The chemical problem on this face of large ribosomal subunit protein bL21 is to cover nonpolar side chains spread over strands and loops while accommodating the polar groups among them. The binder is an 80-residue minibinder. All structures and binding effects here are computed estimates, untested by experiment.

Target sequence: MYAVFQSGGKQHRVSEGQVVRLEKLEKATGETVEFDSVLMVVNGEDVKIGAPVVTGAKVVAEVVAQGRGDKIKIVKFRRRKHSRKQQGHRQWFTEVKITGIQA

Starting binder: DEYREYISTLLTILAYYIEYLRENRLRIRDDPYYQMLKELYRNYKEDPEAYSFPVEIQGETMTASEVIEELFRKAERLEQ

Binder helix 1 supplies most of the starting interface. Each candidate is made from the best design so far, called the parent, and compared with it.

## Candidate 1

Predicted affinity after I13T, Y17F and Y33Q is greatly improved. On helix 1, I13 lies against target I49 and P52, whereas T13 meets G50 and hydrogen-bonds to the P52 backbone. F17 keeps the tyrosine's contact with target I49. On helix 2, Q33 also stays against I49, adding hydrogen bonds to the target backbone there and at G50.

Binder Y6 and L10 gain target P52 and binder M36 gains A51, although binder E19 loses its salt bridge to target R13. Satisfying exposed backbone plausibly helps, but no substitution is isolated. All three carry forward.

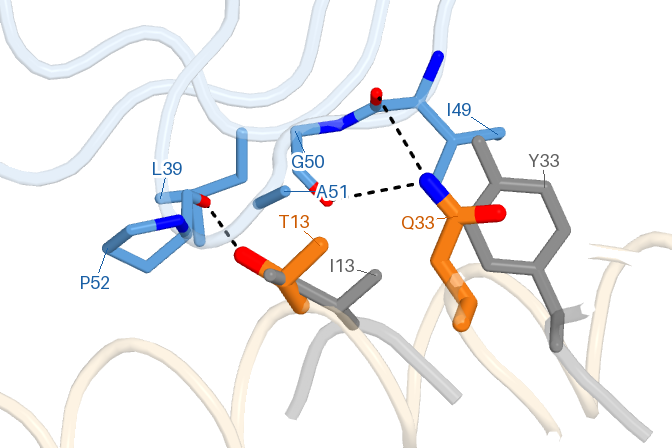
I13T and Y33Q near target I49, G50 and P52, with old side chains gray, new ones orange and target residues blue. Throughout, dashed lines are the polar contacts of just the one model drawn; the text goes by what most predictions agree on, which may be fewer bonds.

## Candidate 2

The computed call for L10Q, F17Y and Q33K is a loss. Q10 adds target A51 to leucine's P52 contact, and Y17 adds target M40. K33 keeps the hydrogen bond to target G50 but drops the one to I49, and binder M36 leaves target A51. The missing bond, or a polar amide on a nonpolar patch, may outweigh the additions.

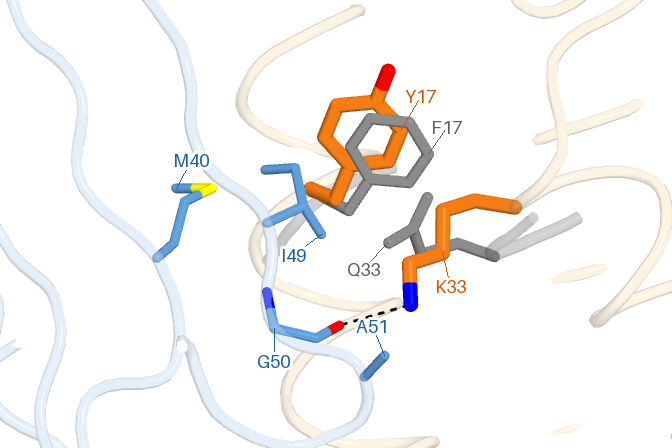
Q33K and F17Y near target M40, I49 and G50.

## Candidate 3

The Y16F, Y20E, E56Q variant will presumably bind far more weakly than the parent. No reliable pose emerges. In the parent, Y16 covers target V4 and Q11, Y20 covers M40, V42 and V47, and E56 on strand 1 only grazes the target. A carboxylate facing Y20's hydrophobic patch is the likeliest problem.

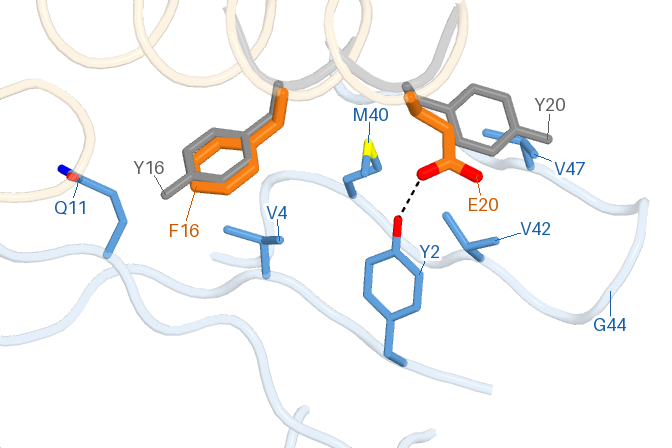
Y20E and Y16F near target V4, M40, V42 and V47.

## Candidate 4

With T12I, E56N and E79N, the binder is predicted to bind better. I12 keeps threonine's contacts with target Q11 and L39, probably suiting the leucine better. N56 forms a backbone hydrogen bond to target Q11, which E56 only brushes. Position 79, on helix 3, makes no lasting contact either way. Binder T13 gains target L39 while binder M36 loses A51. This becomes the parent.

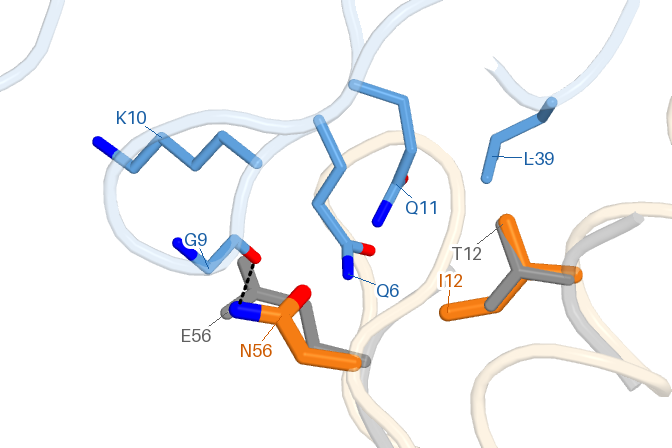
T12I and E56N near target Q11 and L39.

## Candidate 5

Modeled affinity after Y20P, I57E and Q58R is sharply reduced, with no dependable pose. Proline removes the ring covering target M40, V42 and V47 and may distort helix 1. The other substitutions put charges near target Q11, which I57 on strand 1 skims and loop residue Q58 holds by a backbone hydrogen bond.

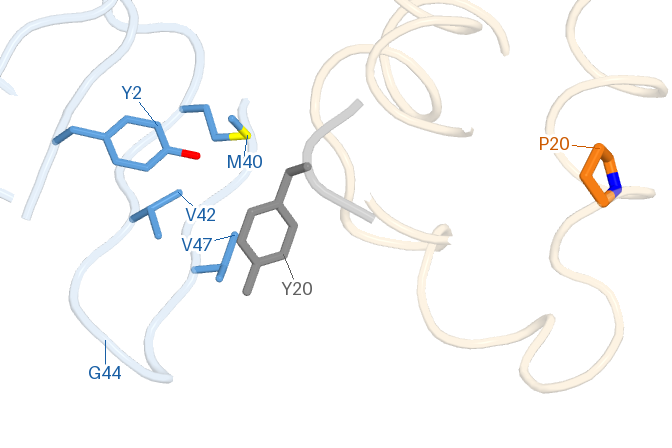
Y20P laid onto the parent's pose, near target M40, V42 and V47.

## Candidate 6

The predicted call for Y6M, E23A and I57V is a large loss. M6 still meets target P52, and V57, like isoleucine, hardly reaches target Q11. The clearest change is on helix 1, where A23 cannot form E23's salt bridge to target R13. Losing an aromatic ring against the proline may also matter.

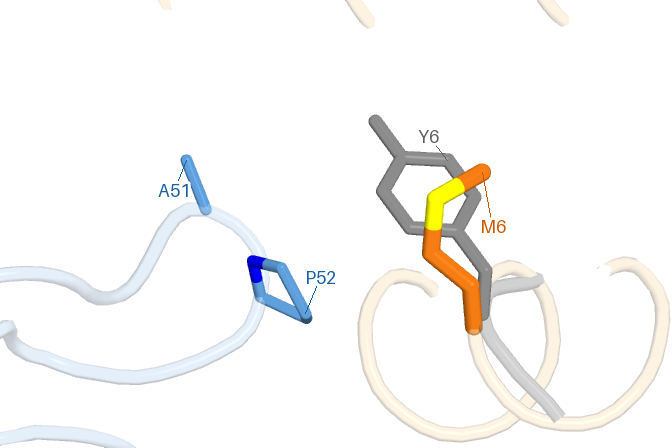
Y6M near target A51 and P52.

## Candidate 7

The L10M, L40F, Q58M, S65A variant is expected to bind more strongly than the parent. Flexible M10 reaches target A51 as well as P52, and M58 preserves the backbone hydrogen bond to target Q11. Binder positions 40 (helix 2) and 65 (helix 3) have no stable target contact before or after. Wider nonpolar coverage may explain the gain, though effects within the binder could contribute. All four carry forward.

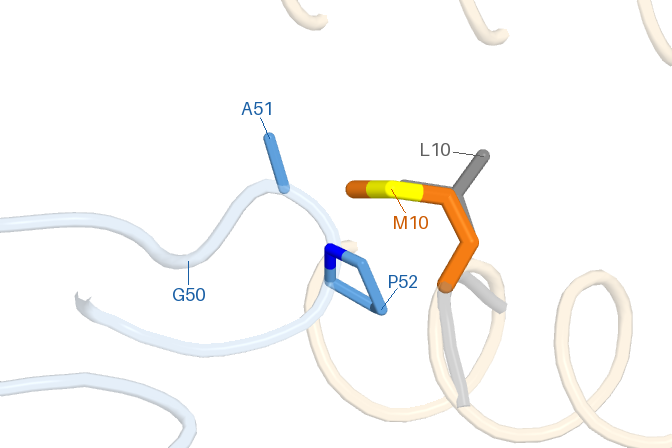
L10M near target G50, A51 and P52.

## Candidate 8

As for I12F, F17Y and E23A, the binder ends up with much worse predicted binding. F12 keeps target Q11 but trades L39 for Q6, suggesting that the ring fits poorly. Y17 reaches target M40 while binder Y20 loses it, and the salt bridge to target R13 disappears.

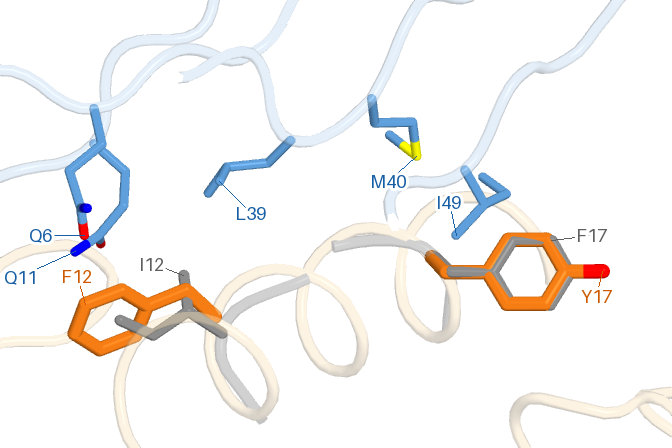
I12F and F17Y near target Q6, L39 and M40.

## Candidate 9

Computed affinity after I12A, Y16D, E23R and I57L is greatly reduced, and the model finds no convincing pose. Alanine shortens the side chain against target L39, aspartate replaces the ring over V4 and M40, and arginine puts positive charge where E23 pairs with target R13. Each probably matters more than the conservative change at peripheral binder position 57.

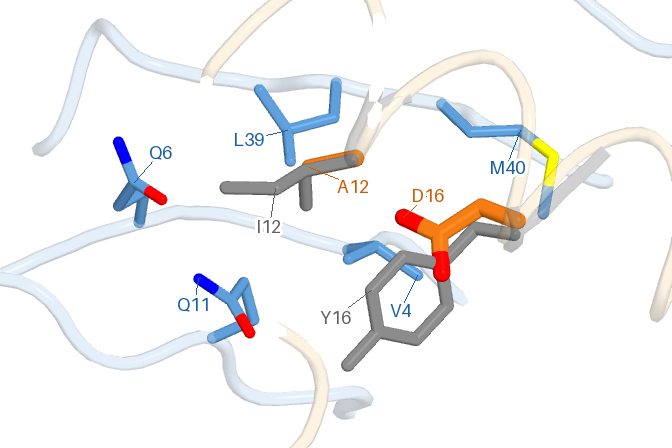
Y16D and I12A laid onto the parent's pose, near target V4, L39 and M40.

## Candidate 10

The modeled call for Y16L, Y20I and N56K is a large loss. L16 keeps target V4 but exchanges Q11 and M40 for L39, which binder I12 and T13 lose. I20 keeps target M40 but exchanges V42 and V47 for Y2. K56 gives up the backbone bond to target Q11. Hydrophobicity alone seems unable to replace the tyrosines' reach.

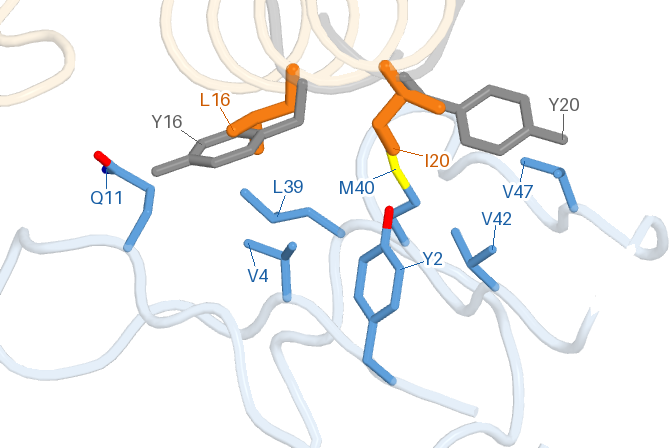
Y20I and Y16L near target Y2, V4, L39 and M40.

## Candidate 11

The M10G, F17V, M58H variant will presumably bind much more weakly. Glycine abandons target A51 and P52 and may loosen helix 1. V17 still touches target I49, and H58 retains the backbone bond to Q11. The pose shifts, separating binder Y6, T13 and Y16 from target P52, G50 and M40, respectively. The smaller side chains may no longer brace the helix.

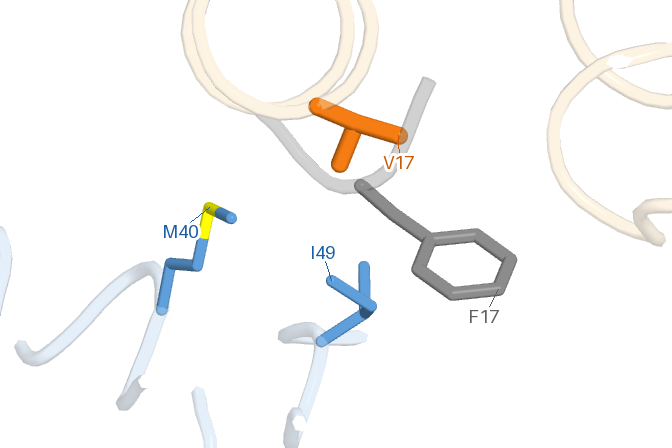
F17V near target M40 and I49.

## Candidate 12

With Y16I, Y20D and M58S, the binder is predicted to bind far worse. No credible pose remains. The rings spanning target V4, M40, V42 and V47 are gone, and aspartate would be costly to bury there. Serine could in principle keep M58's backbone bond to target Q11, making it a less likely cause.

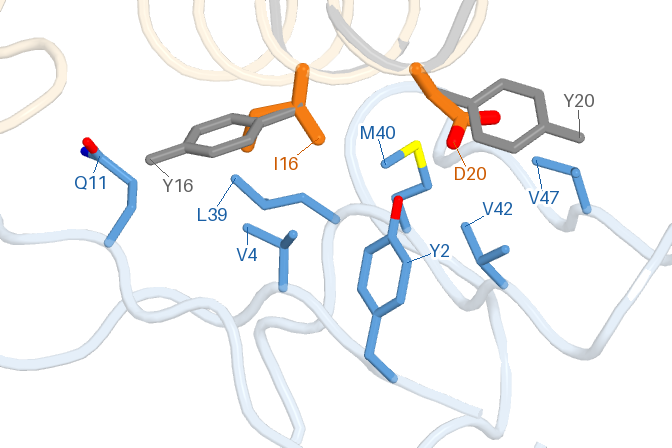
Y16I and Y20D laid onto the parent's pose, near target V4, M40, V42 and V47.

## Candidate 13

Predicted affinity after Y6F, T13I, E23K and R73E is strongly reduced. F6 loses target P52, and I13 touches that proline without threonine's hydrogen bond. K23 replaces the salt bridge with a like charge beside target R13. Binder I12 and Y20 also lose target L39 and M40, respectively. Position 73 on helix 3 has no steady contact, so the disrupted polar pairings are likelier causes.

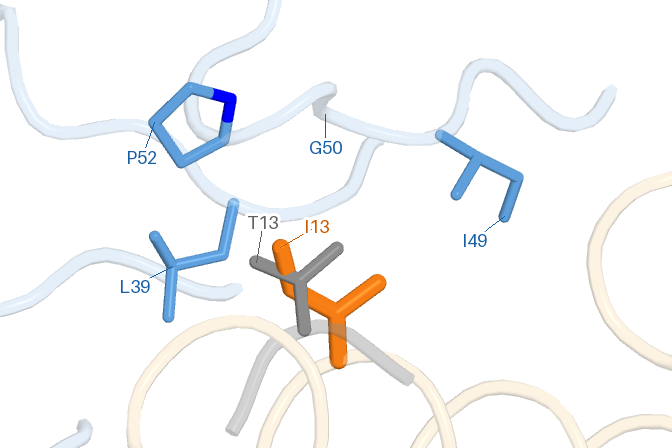
T13I near target L39, G50 and P52.

## Candidate 14

The computed call for Y6S, Y16Q and F17M is a large loss, without a trustworthy pose. Helix 1 gives up its rings against target P52, V4 and I49. Small or flexible replacements probably cannot supply the same broad packing surface.

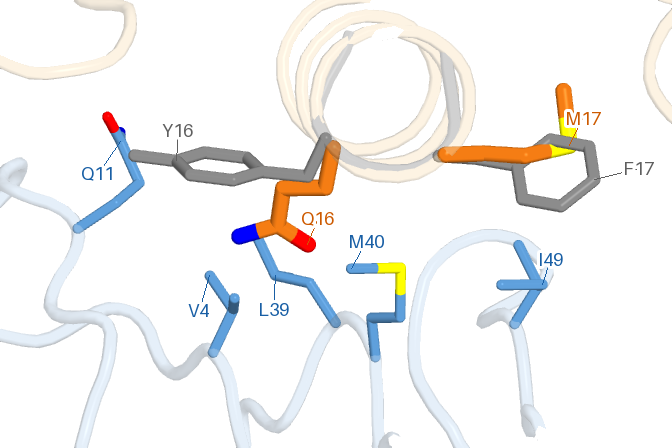
Y16Q and F17M laid onto the parent's pose, near target V4, M40 and I49.

## Candidate 15

The Y16E, F17Y, N56A variant is expected to bind far more weakly. E16 retains only target V4, losing Q11 and M40. Y17 again adds target M40, apparently without compensating. A56 lacks the backbone bond to target Q11, perhaps because the strand shifts, and binder I12 loses target L39.

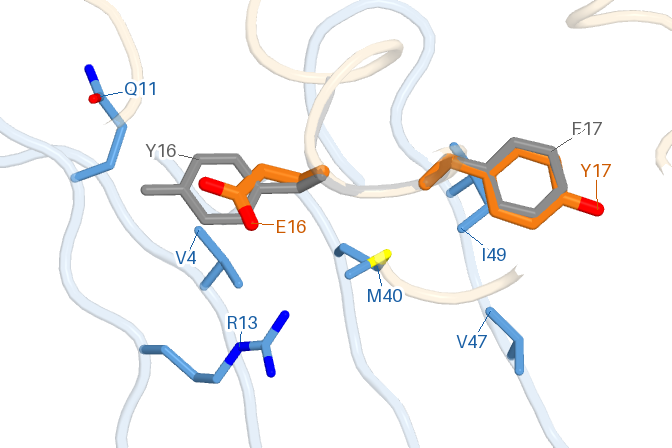
Y16E and F17Y near target V4, Q11, M40 and I49.

## Candidate 16

As for Y6A, I12Q, Y16S and F17L, modeled binding ends up much worse, and no pose is well supported. Smaller or more polar side chains replace those against target P52, L39, V4 and I49, probably removing too much hydrophobic surface from helix 1.

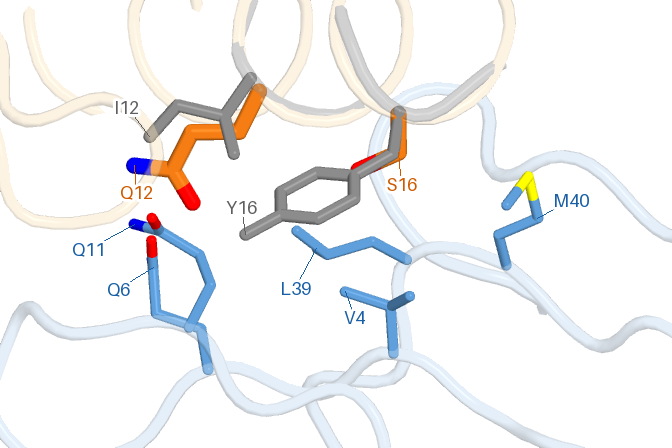
Y16S and I12Q laid onto the parent's pose, near target V4, L39 and M40.

## Candidate 17

Computed affinity after Y6K, T9Y and Y20L is steeply reduced. K6 loses target P52, while Y9, also on helix 1, keeps threonine's P52 contact and adds target Q6. L20 retains target M40, V42 and V47, but binder T13 loses L39. These modest contact changes do not fully explain so large a drop.

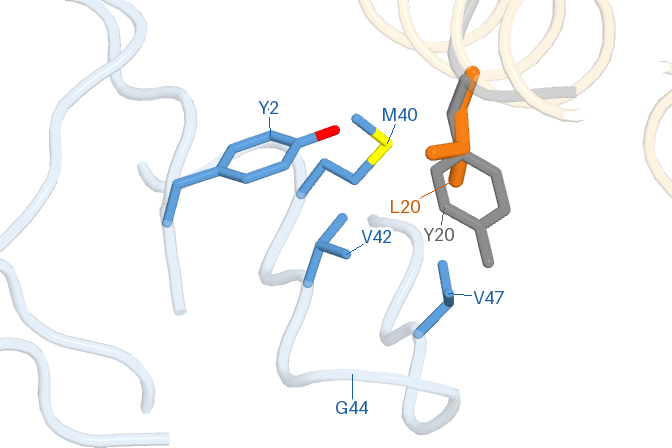
Y20L near target M40, V42 and V47.

## Candidate 18

The predicted call for E2A, R4Q, E70R and R77E is essentially no change. These binder positions, on helices 1 and 3, make no persistent target contact before or after, which probably explains their tolerance of altered charge. The parent stays.

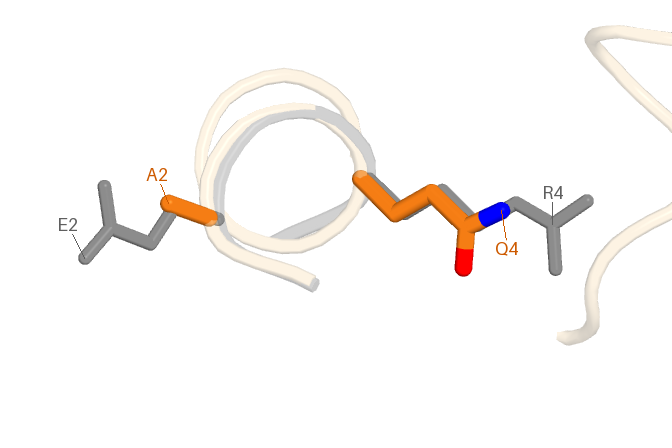
E2A and R4Q, with no target residue close enough to draw.

## The resulting design

Candidate 7 is the best overall, with a confidently modeled interface and far better predicted binding than the start. It carries L10M, T12I, I13T, Y17F, Y33Q, L40F, E56N, Q58M, S65A and E79N.

Final binder: DEYREYISTMLITLAYFIEYLRENRLRIRDDPQYQMLKEFYRNYKEDPEAYSFPVNIMGETMTAAEVIEELFRKAERLNQ

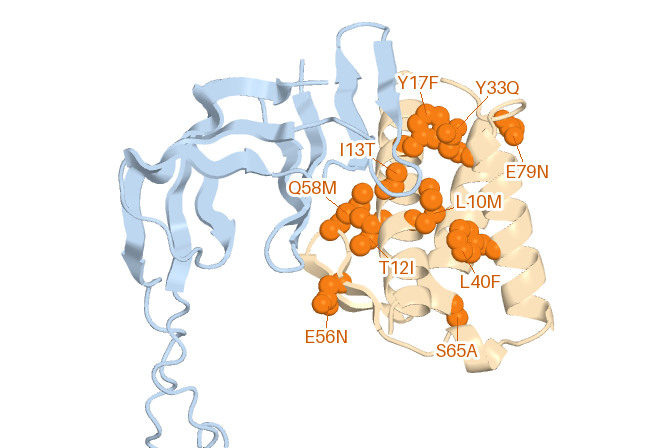
The final complex, with the target pale blue, the binder pale orange and side chains changed from the start as orange spheres.

## What the target wants

Substitutions are always tested in groups, so individual preferences are inferences. The predictions favor a broad hydrophobic face on binder helix 1: Y16 over target V4, Q11 and M40, Y20 over M40, V42 and V47, and F17 on I49. Binder I12 suits target L39, while Y6, T9 and M10 gather around target P52.

They also favor specific polar partners: binder T13 for the target P52 backbone, E23 for target R13, and backbone hydrogen bonds from N56 and M58 to target Q11. Binder Q33 rests on target I49, though its earlier hydrogen bonds are not evident in the final model.

The predictions disfavor shrinking or charging the aromatic positions, glycine or proline within helix 1, and removing or reversing the charge at binder position 23. Every candidate replacing Y6, Y16, Y20 or E23 is predicted to bind far worse.